# Side-chain swaps in a nanobody against MJ0448

The site on MJ0448, an uncharacterized protein from Methanocaldococcus jannaschii, posed a problem of mixed chemistry. Its loops and helices set acidic and basic side chains among aromatic and aliphatic ones, so a binder had to cover greasy patches while finding partners for the polar groups it buried. All structures and outcomes here were computed, and experiments might show otherwise.

Target sequence: MIKILVDNTAYKKFFAQHGFSALIEINNKRILFDAGQNSITLRENLRLFNEKEGFDYIVLSHGHYDHCDGLKYVIENDLINGKVIAHKDAFLDKYAGNRYIGIDEEIKEYLLKKADLEIIEEPYKIDKDIIVSGYVPREYEYEMEEFQCIKDGKRVKDEVNDDMFLIAKGILITGCSHSGIINVVEYGKKLSEIKGVLGGFHLVGVSDNYLNRIVDYFKSQDFWIMPMHCTGFKALTKLSQLNNFVYGHVGKIIGI

Starting nanobody (VHH): QVQLVESGGGMVQPGGSLRLSCAASGFYFDDHRMSWVRRAPGKGPEWVSYISWSGGSYSYADSVEGRFTISRDNAKNTLYLQMNSLKPEDTALYYCARNDQWHESGFDYWGQGTQVTVSS

Predicted structure:
């Protein structure tokens, strides 16, 4: 079962926020994929789902505040029962222009010093039905917002090598797809059968040519799509016309 | 009922220092990112500085980096801007602003501002 905990769109009683989080519950494991951007929204949406238990795994799709800083709630309430899985670059200081967009320093310090942190670069199996991608190869051309990070005391371009996805019983869950959504899906196909793709496709601000290519790509696929979060309104208006489109929001429950 | 009230502005000579404060109320201050934004005479808003909800992460506009220091005291619901080595170009109305949580960027609440005037 997959529950959408944080998204820019919410159904009725739930709270919307710029960010992403999903709860995956299969094979007696509770996995938190991202945590949104703050404590209050994650706490209240978990309460509305009657979700009170801690998490056996936490997976960070990448090191941006709108995916990680909801961990304030999780940490302060001792809800981490097992491992935190991330790429090492998730912990870099990250910028969009002059704006800091990385993980809050207090959360970074906790994760690096106190958590049972599993740093990965290759595919990582949580169990027979659950794979975390690790680094996503950039085999297909894609458009990416210009990001920056600090490496060895220097401000450099951030390729977001920490961008990762999770597959649970053929459902691919992505945070923002900063490696390019076609790269995400094509790499996911090498790791597992794909029945559906949900999360942020990061199509906000992309060229019309690239967006049309993305629409054509998904039109030809045999799996459903649930684009959310950073996908963008313009892209959603086009993707929503596809036969395999599913409307996503906080409060959505996906059977697996 | 979100309120942001700035104080600490005034007149100062070039090279001088000022400390701005912003008293926040009506929301959970320690769950919000905060910024300082300024508006010079005849110009639009210019972002000055950002601070994360814990105070552990921050950034500055190129024009003020090395001279200004943003901080917060979550126990007192107060945001600060220490301004050193002030220049005439820093003359502006300085606003405390709460970062928007629904959009990728922008601000959802602003104070009334406090005037900073740097003149010889």
């Amino acid at each position: 079962m997959i529950k959408i905990l944080v998204d820019n769109t919410a159904y009725k009683k739930f709270f919307a926020q710029h960010g992403f989080s999903a709860l995956i519950e299969i094979n007696n494991k509770r996995i938190l994929f991202d945590a949104g951007q703050n404590s209050i929204t994650l706490r209240e949406n978990l309460r509305l789902f009657n979700e009170k238990e801690g998490f056996d795994y936490i997976v960070l799709s990448h090191g941006h505040y709108d995916h990680c800083d909801g961990l304030k709630y999780v940490i302060e309430n001792d809800l981490i029962n097992g491992k935190v899985i991330a790429h090492k670059d998730a912990f870099l200081d990250k910028y969009a222009g002059n704006r800091y967009i990385g993980i809050d320093e207090e959360i970074k310090e906790y994760l690096l010093k106190k958590a049972d942190l599993e740093i990965i670069e290759e595919p990582y199996k949580i169990d027979k039905d659950i794979i975390v991608s690790g680094y996503v190869p950039r085999e297909y051309e894609y458009e990416m917002e210009e990001f920056q990070c600090i490496k060895d005391g220097k401000r450099v371009k951030d390729e977001v090598n920490d961008d990762m996805f999770l597959i649970a019983k053929g459902i691919l869950i992505t945070g923002c797809s900063h490696s390019g959504i076609i790269n995400v899906v094509e790499y996911g196909k090498k790791l597992s059968e794909i029945k559906g793709v949900l999360g942020g496709f990061h199509l906000v601000g992309v060229s019309d040519n690239y967006l049309n290519r993305i629409v054509d790509y998904f039109k030809s696929q045999d799996f459903w799509i649930m684009p959310m979060h950073c996908t963008g309104f313009k892209a959603l208006t086009k993707l929503s016309q596809l036969n395999n489109f599913v409307y996503g929001h906080v409060g959505k429950i996906i059977g697996i | 009922q979100v309120q942001l009230v700035e104080s600490g502005g005034g007149m100062v000579q070039p090279g001088g220092s000022l400390r701005l404060s912003c008293a926040a109320s009506g929301f959970y201050f320690d769950d919000h990112r905060m910024s300082w934004v300024r508006r010079a005479p005849g110009k639009g808003p210019e972002w000055v500085s950002y601070i994360s909800w814990s105070g552990g992460s921050y950034s500055y506009a190129d024009s003020v980096e090395g001279r200004f220091t943003i901080s917060r005291d979550n126990a007192k619901n107060t945001l600060y801007l220490q301004m050193n080595s002030l220049k005439p170009e820093d003359t502006a109305l300085y606003y405390c602003a709460r970062n928007d949580q629904w959009h990728e960027s922008g601000f959802d609440y602003w104070g009334q501002g406090t005037q900073v005037t740097v003149s010889s």

Residues were numbered sequentially along each chain, without an antibody scheme. Each step was made on the current lead, the best design up to that point.

## Step 1: Y50T

Benchmarked against the starting design, the Y50T variant ranked about equally for predicted binding. The binder's Tyr50, in CDR2, had rested against target Tyr100, whereas the shorter threonine found no lasting partner. Hydrogen bonds shifted elsewhere, with gains at target Asn38 and Tyr65 perhaps offsetting losses at Gln37 and Asn98. The starting design remained the lead.

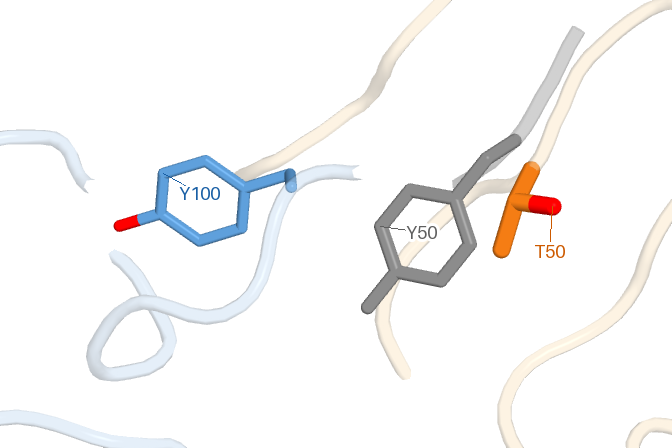
Y50T is shown with the old side chain in gray, the new one in orange and target Tyr100 in blue. Throughout, dashed lines are the polar contacts of just the one model drawn; the text follows the consensus of the predictions, so the two can differ.

## Step 2: Y50A

Modelled with the target, the Y50A variant seemed a far weaker binder than the current lead. A lone methyl group replaced the ring that had met target Tyr100, and the complex could not be placed reliably. Since threonine had been tolerated, alanine may have fallen below the bulk this position needed. The swap was dropped.

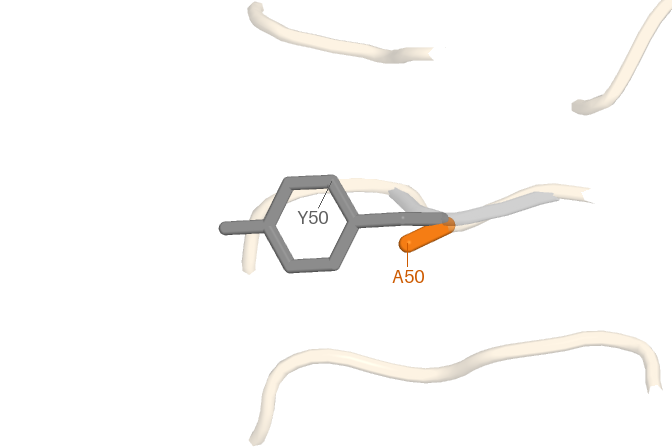
Y50A is shown with the old binder laid onto the new pose.

## Step 3: Y50V

Y50V, applied to this nanobody, yielded a far tighter predicted binder and became the current lead. Valine only grazed target Arg99 and Tyr100, so its own contacts did not explain the gain. Elsewhere, binder Asp31 settled against target Asn38 and Ser39, while binder Gln101 let go of target Gln37.

Valine resembles threonine in shape but has a methyl in place of the hydroxyl. A compact, branched, nonpolar side chain may therefore have seated the neighboring loops better than bulky tyrosine, polar threonine or tiny alanine.

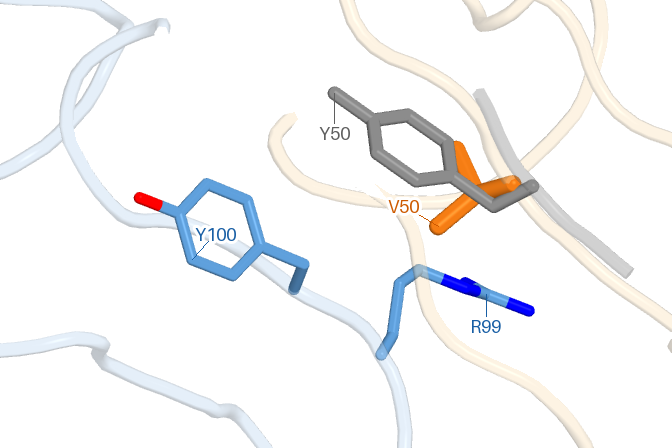
Y50V is shown beside target Arg99 and Tyr100.

## Step 4: H32Q

In the presence of H32Q, modelled binding appeared greatly diminished. The binder's His32, in CDR1, had only brushed target Asn38, yet the glutamine variant had no dependable binding arrangement. So light a contact hardly explained the loss, and the ring may instead have helped shape CDR1. Histidine was kept.

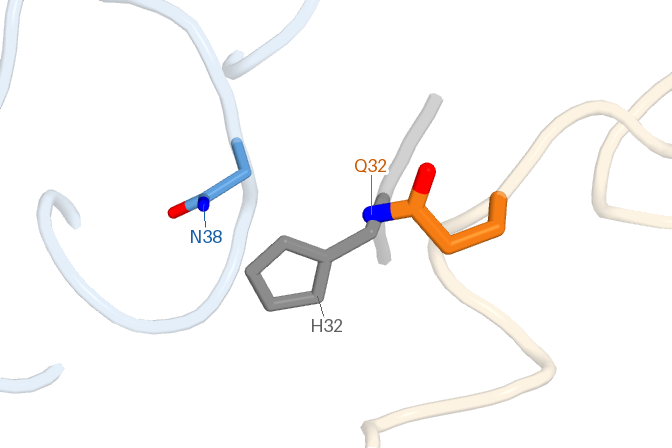
H32Q is shown beside target Asn38.

## Step 5: N99S

Judged against the current lead, N99S probably conferred weaker predicted binding and was set aside. The binder's Asn99, in CDR3, had no persistent target partner, and serine just reached target Gln37. Binder Gln101 gained contact with target Tyr65, but CDR2 lost the packing of Ser59 on target Tyr100 and the backbone hydrogen bond from Tyr60 to target Asn98. Any cost may thus have been indirect.

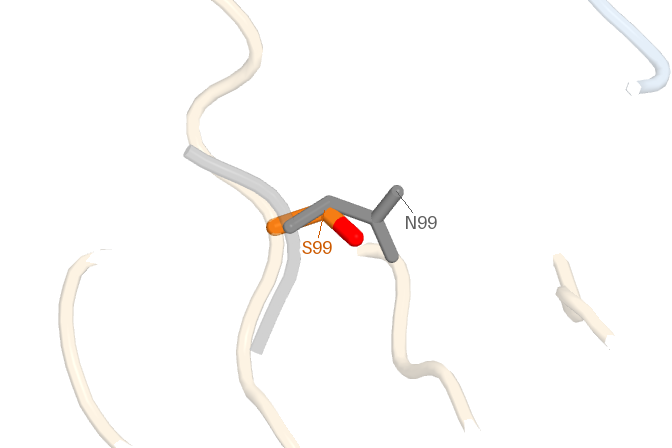
N99S is shown in close-up.

## Step 6: N99D

The N99D variant was expected to bind more strongly than the current lead, and replaced it. Aspartate kept roughly the size of asparagine but added a negative charge, forming a salt bridge with target Arg99. That charge, which serine also lacked, plausibly eased the new proximity of target Arg99 to the binder's positive Arg33. Binder Trp102 also gained packing against target Asp66 and Ile101, and binder Glu104 no longer sat near the like charge of target Glu145.

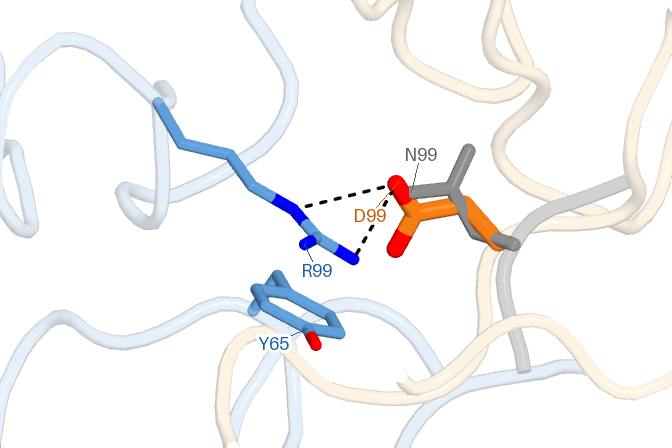
N99D is shown with target Tyr65 and Arg99.

## Step 7: D31M and D100I

Set against the current lead, the variant carrying D31M and D100I ranked far lower for predicted binding. In CDR1, Asp31 had formed a salt bridge with target Lys72 and hydrogen bonds to the backbone of target Ser39 and Ile40. In CDR3, Asp100 had hydrogen-bonded to target Gln37 and, through its backbone, to target Tyr65.

Methionine and isoleucine could not supply a carboxylate's bonds, which may explain why no credible complex emerged. Neither swap could be blamed alone, and both were dropped.

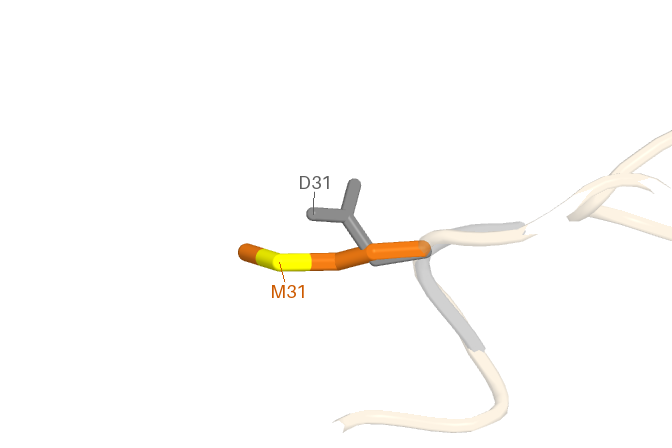
D31M is shown with the old binder superimposed on the new pose.

## Step 8: R33F

The R33F variant, modelled with the target, looked a much weaker binder. Arg33 in CDR1 had lain against target Tyr65 and donated a hydrogen bond to the backbone of target Tyr100. Phenylalanine removed a positive charge that had sat near target Arg99, but also removed the donor, and the binder's placement became uncertain. Arginine's reach and bonding apparently outweighed any repulsion, and it stayed.

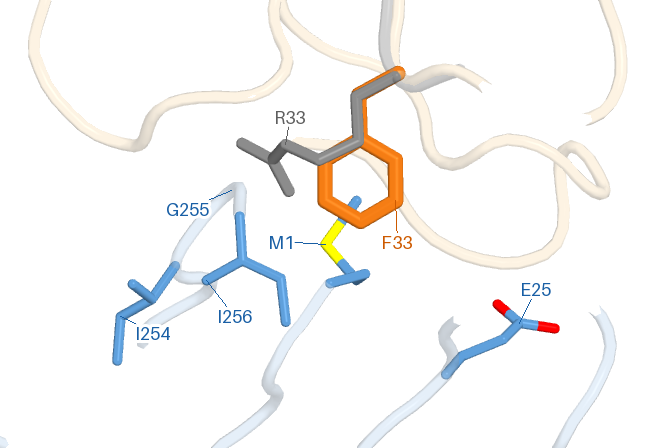
R33F is shown with the old binder laid onto the new pose, near target Met1, Glu25, Ile254, Gly255 and Ile256.

## Step 9: D31L and D100L

Applied together, D31L and D100L yielded a far looser predicted binder, with no trustworthy docking geometry. Leucine branches much as aspartate does, but its side chain could neither pair with target Lys72 nor hydrogen-bond to target Gln37. As in step 7, the result suggested that at least one of these positions needed polarity. The lead was unchanged.

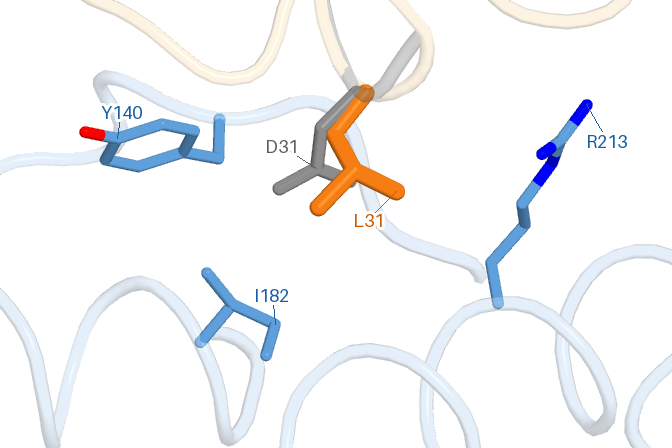
D31L is shown with the old binder overlaid on the new pose, near target Tyr140, Ile182 and Arg213.

## Step 10: D100E and Q101T

With D100E and Q101T present in CDR3, computed binding appeared slightly enhanced, and both were carried forward. Binder Glu100 kept the backbone hydrogen bonds to target Gln37 and Tyr65. Its longer side chain gave up the bond to Gln37, instead lying against target His18 and bonding to that residue's backbone.

Binder Thr101 reproduced glutamine's contacts with target His18 and Arg99. The visible change was thus at position 100, although neither swap was tested alone to assign the credit.

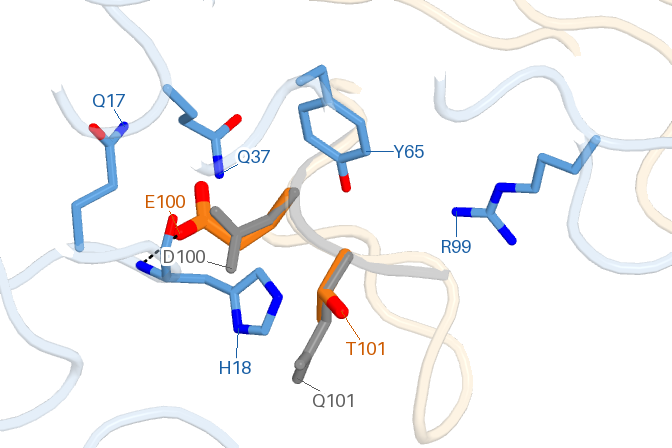
D100E and Q101T are shown with target Gln17, His18, Gln37, Tyr65 and Arg99.

## Step 11: S59W

Compared with the current lead, S59W conferred sharply diminished binding in the prediction. Ser59 in CDR2 had nestled against target Tyr95 and Tyr100 while hydrogen-bonding to the backbone of target Asn98 and Tyr100. Tryptophan lacked the hydroxyl and was probably too large for so close an approach. No well-defined complex resulted, and serine was retained.

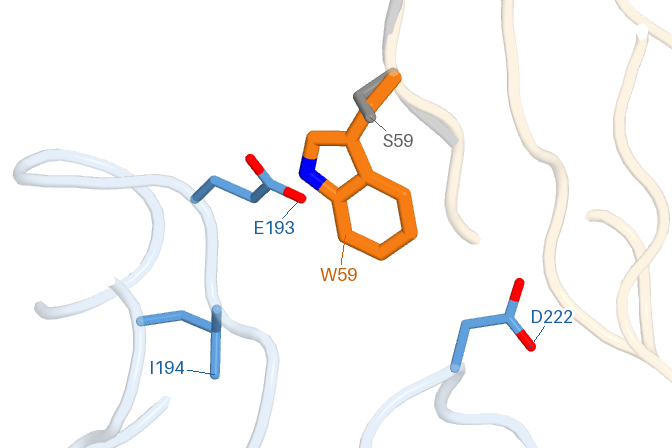
S59W is shown with the old binder laid onto the new pose, near target Glu193, Ile194 and Asp222.

## Step 12: F107W

The F107W variant was expected to bind on par with the current lead and was not adopted. Either ring at this CDR3 position leaned on target Arg99, but the surrounding contacts changed. That arginine lost its salt bridge to binder Asp99, was no longer close to binder Arg33, and traded a backbone hydrogen bond from binder Thr101 for one from Trp102. Gains and losses may have cancelled.

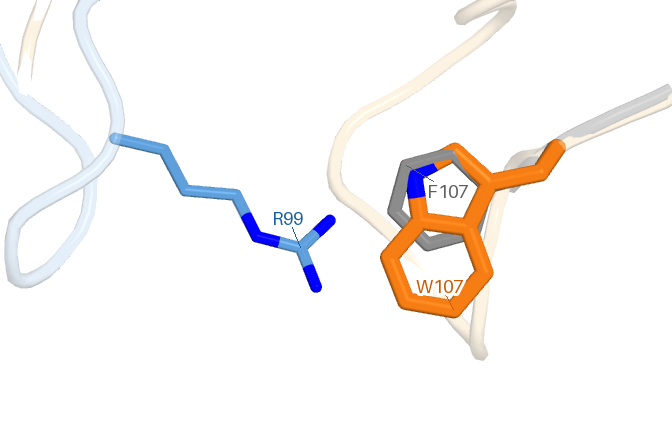
F107W is shown beside target Arg99.

## Step 13: D99N

Benchmarked against the current lead, D99N ranked far lower for computed binding, so aspartate stayed. The neutral amide could not form the salt bridge to target Arg99, and the binding mode was left unresolved. This supported a role for negative charge here, though step 12 had lost the bridge itself without penalty. Earlier leads had docked with asparagine, so the neighboring swaps of step 10 may have made CDR3 more dependent on that charge.

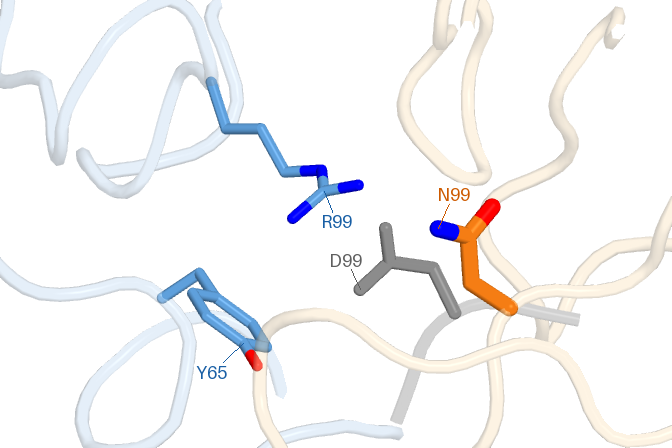
D99N is shown with target Tyr65 and Arg99.

## Step 14: Y28I and D99W

Modelled with the target, the variant combining Y28I and D99W seemed a far weaker binder and could not be positioned with confidence. Tyr28 in CDR1 had covered target Ile40, and binder Asp99 had paired with target Arg99. Given step 13, losing the acid may have been enough, but the effect of Y28I was not isolated. Neither swap was kept.

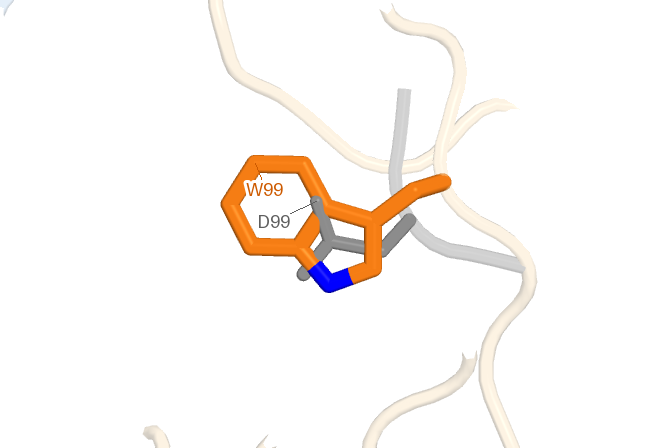
D99W is shown with the old binder superimposed on the new pose.

## The resulting design

The best design overall was the lead from step 10, carrying Y50V, N99D, D100E and Q101T. It ranked far above the start for predicted binding, and its interface was modelled with confidence.

Final sequence: QVQLVESGGGMVQPGGSLRLSCAASGFYFDDHRMSWVRRAPGKGPEWVSVISWSGGSYSYADSVEGRFTISRDNAKNTLYLQMNSLKPEDTALYYCARDETWHESGFDYWGQGTQVTVSS

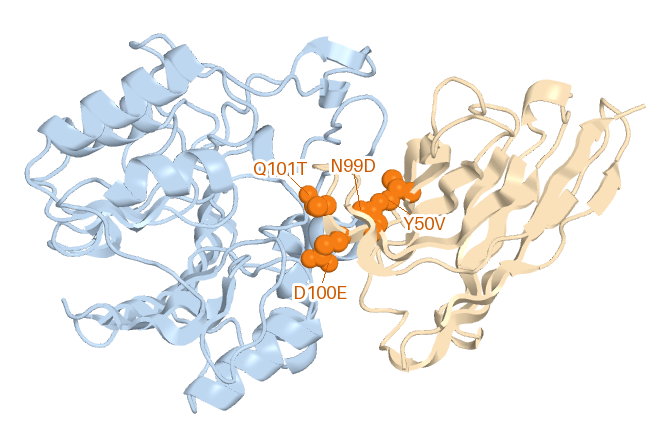
The whole final complex is shown with the target in pale blue, the binder in pale orange and the side chains that differ from the start as orange spheres.

## What the target wanted from a binder

In CDR1, the predictions favored keeping Asp30 and Asp31 opposite target Lys72, along with His32 and the long hydrogen-bond donor Arg33. In CDR2, they favored compact, nonpolar valine at position 50. Binder Ser52 and Ser54 bonded to target Asp104, binder Trp53 spread over target Lys72 and Ile107, and the binder's small Ser59 fitted against the target backbone.

In CDR3, the preferred arrangement was an acid at position 99 facing target Arg99, followed by Glu100 and Thr101 against target His18. Binder Trp102 covered a broad patch including target Tyr65, Ile101 and Phe147, though its importance, like that of binder positions 30 and 52 to 54, was inferred from contacts alone. Binder position 107 accepted either phenylalanine or tryptophan.

The predictions disfavored alanine at binder position 50, glutamine at 32, aromatic replacements at 33 or 59, loss of the charge at 99, and hydrophobic side chains at 31 and 100 together.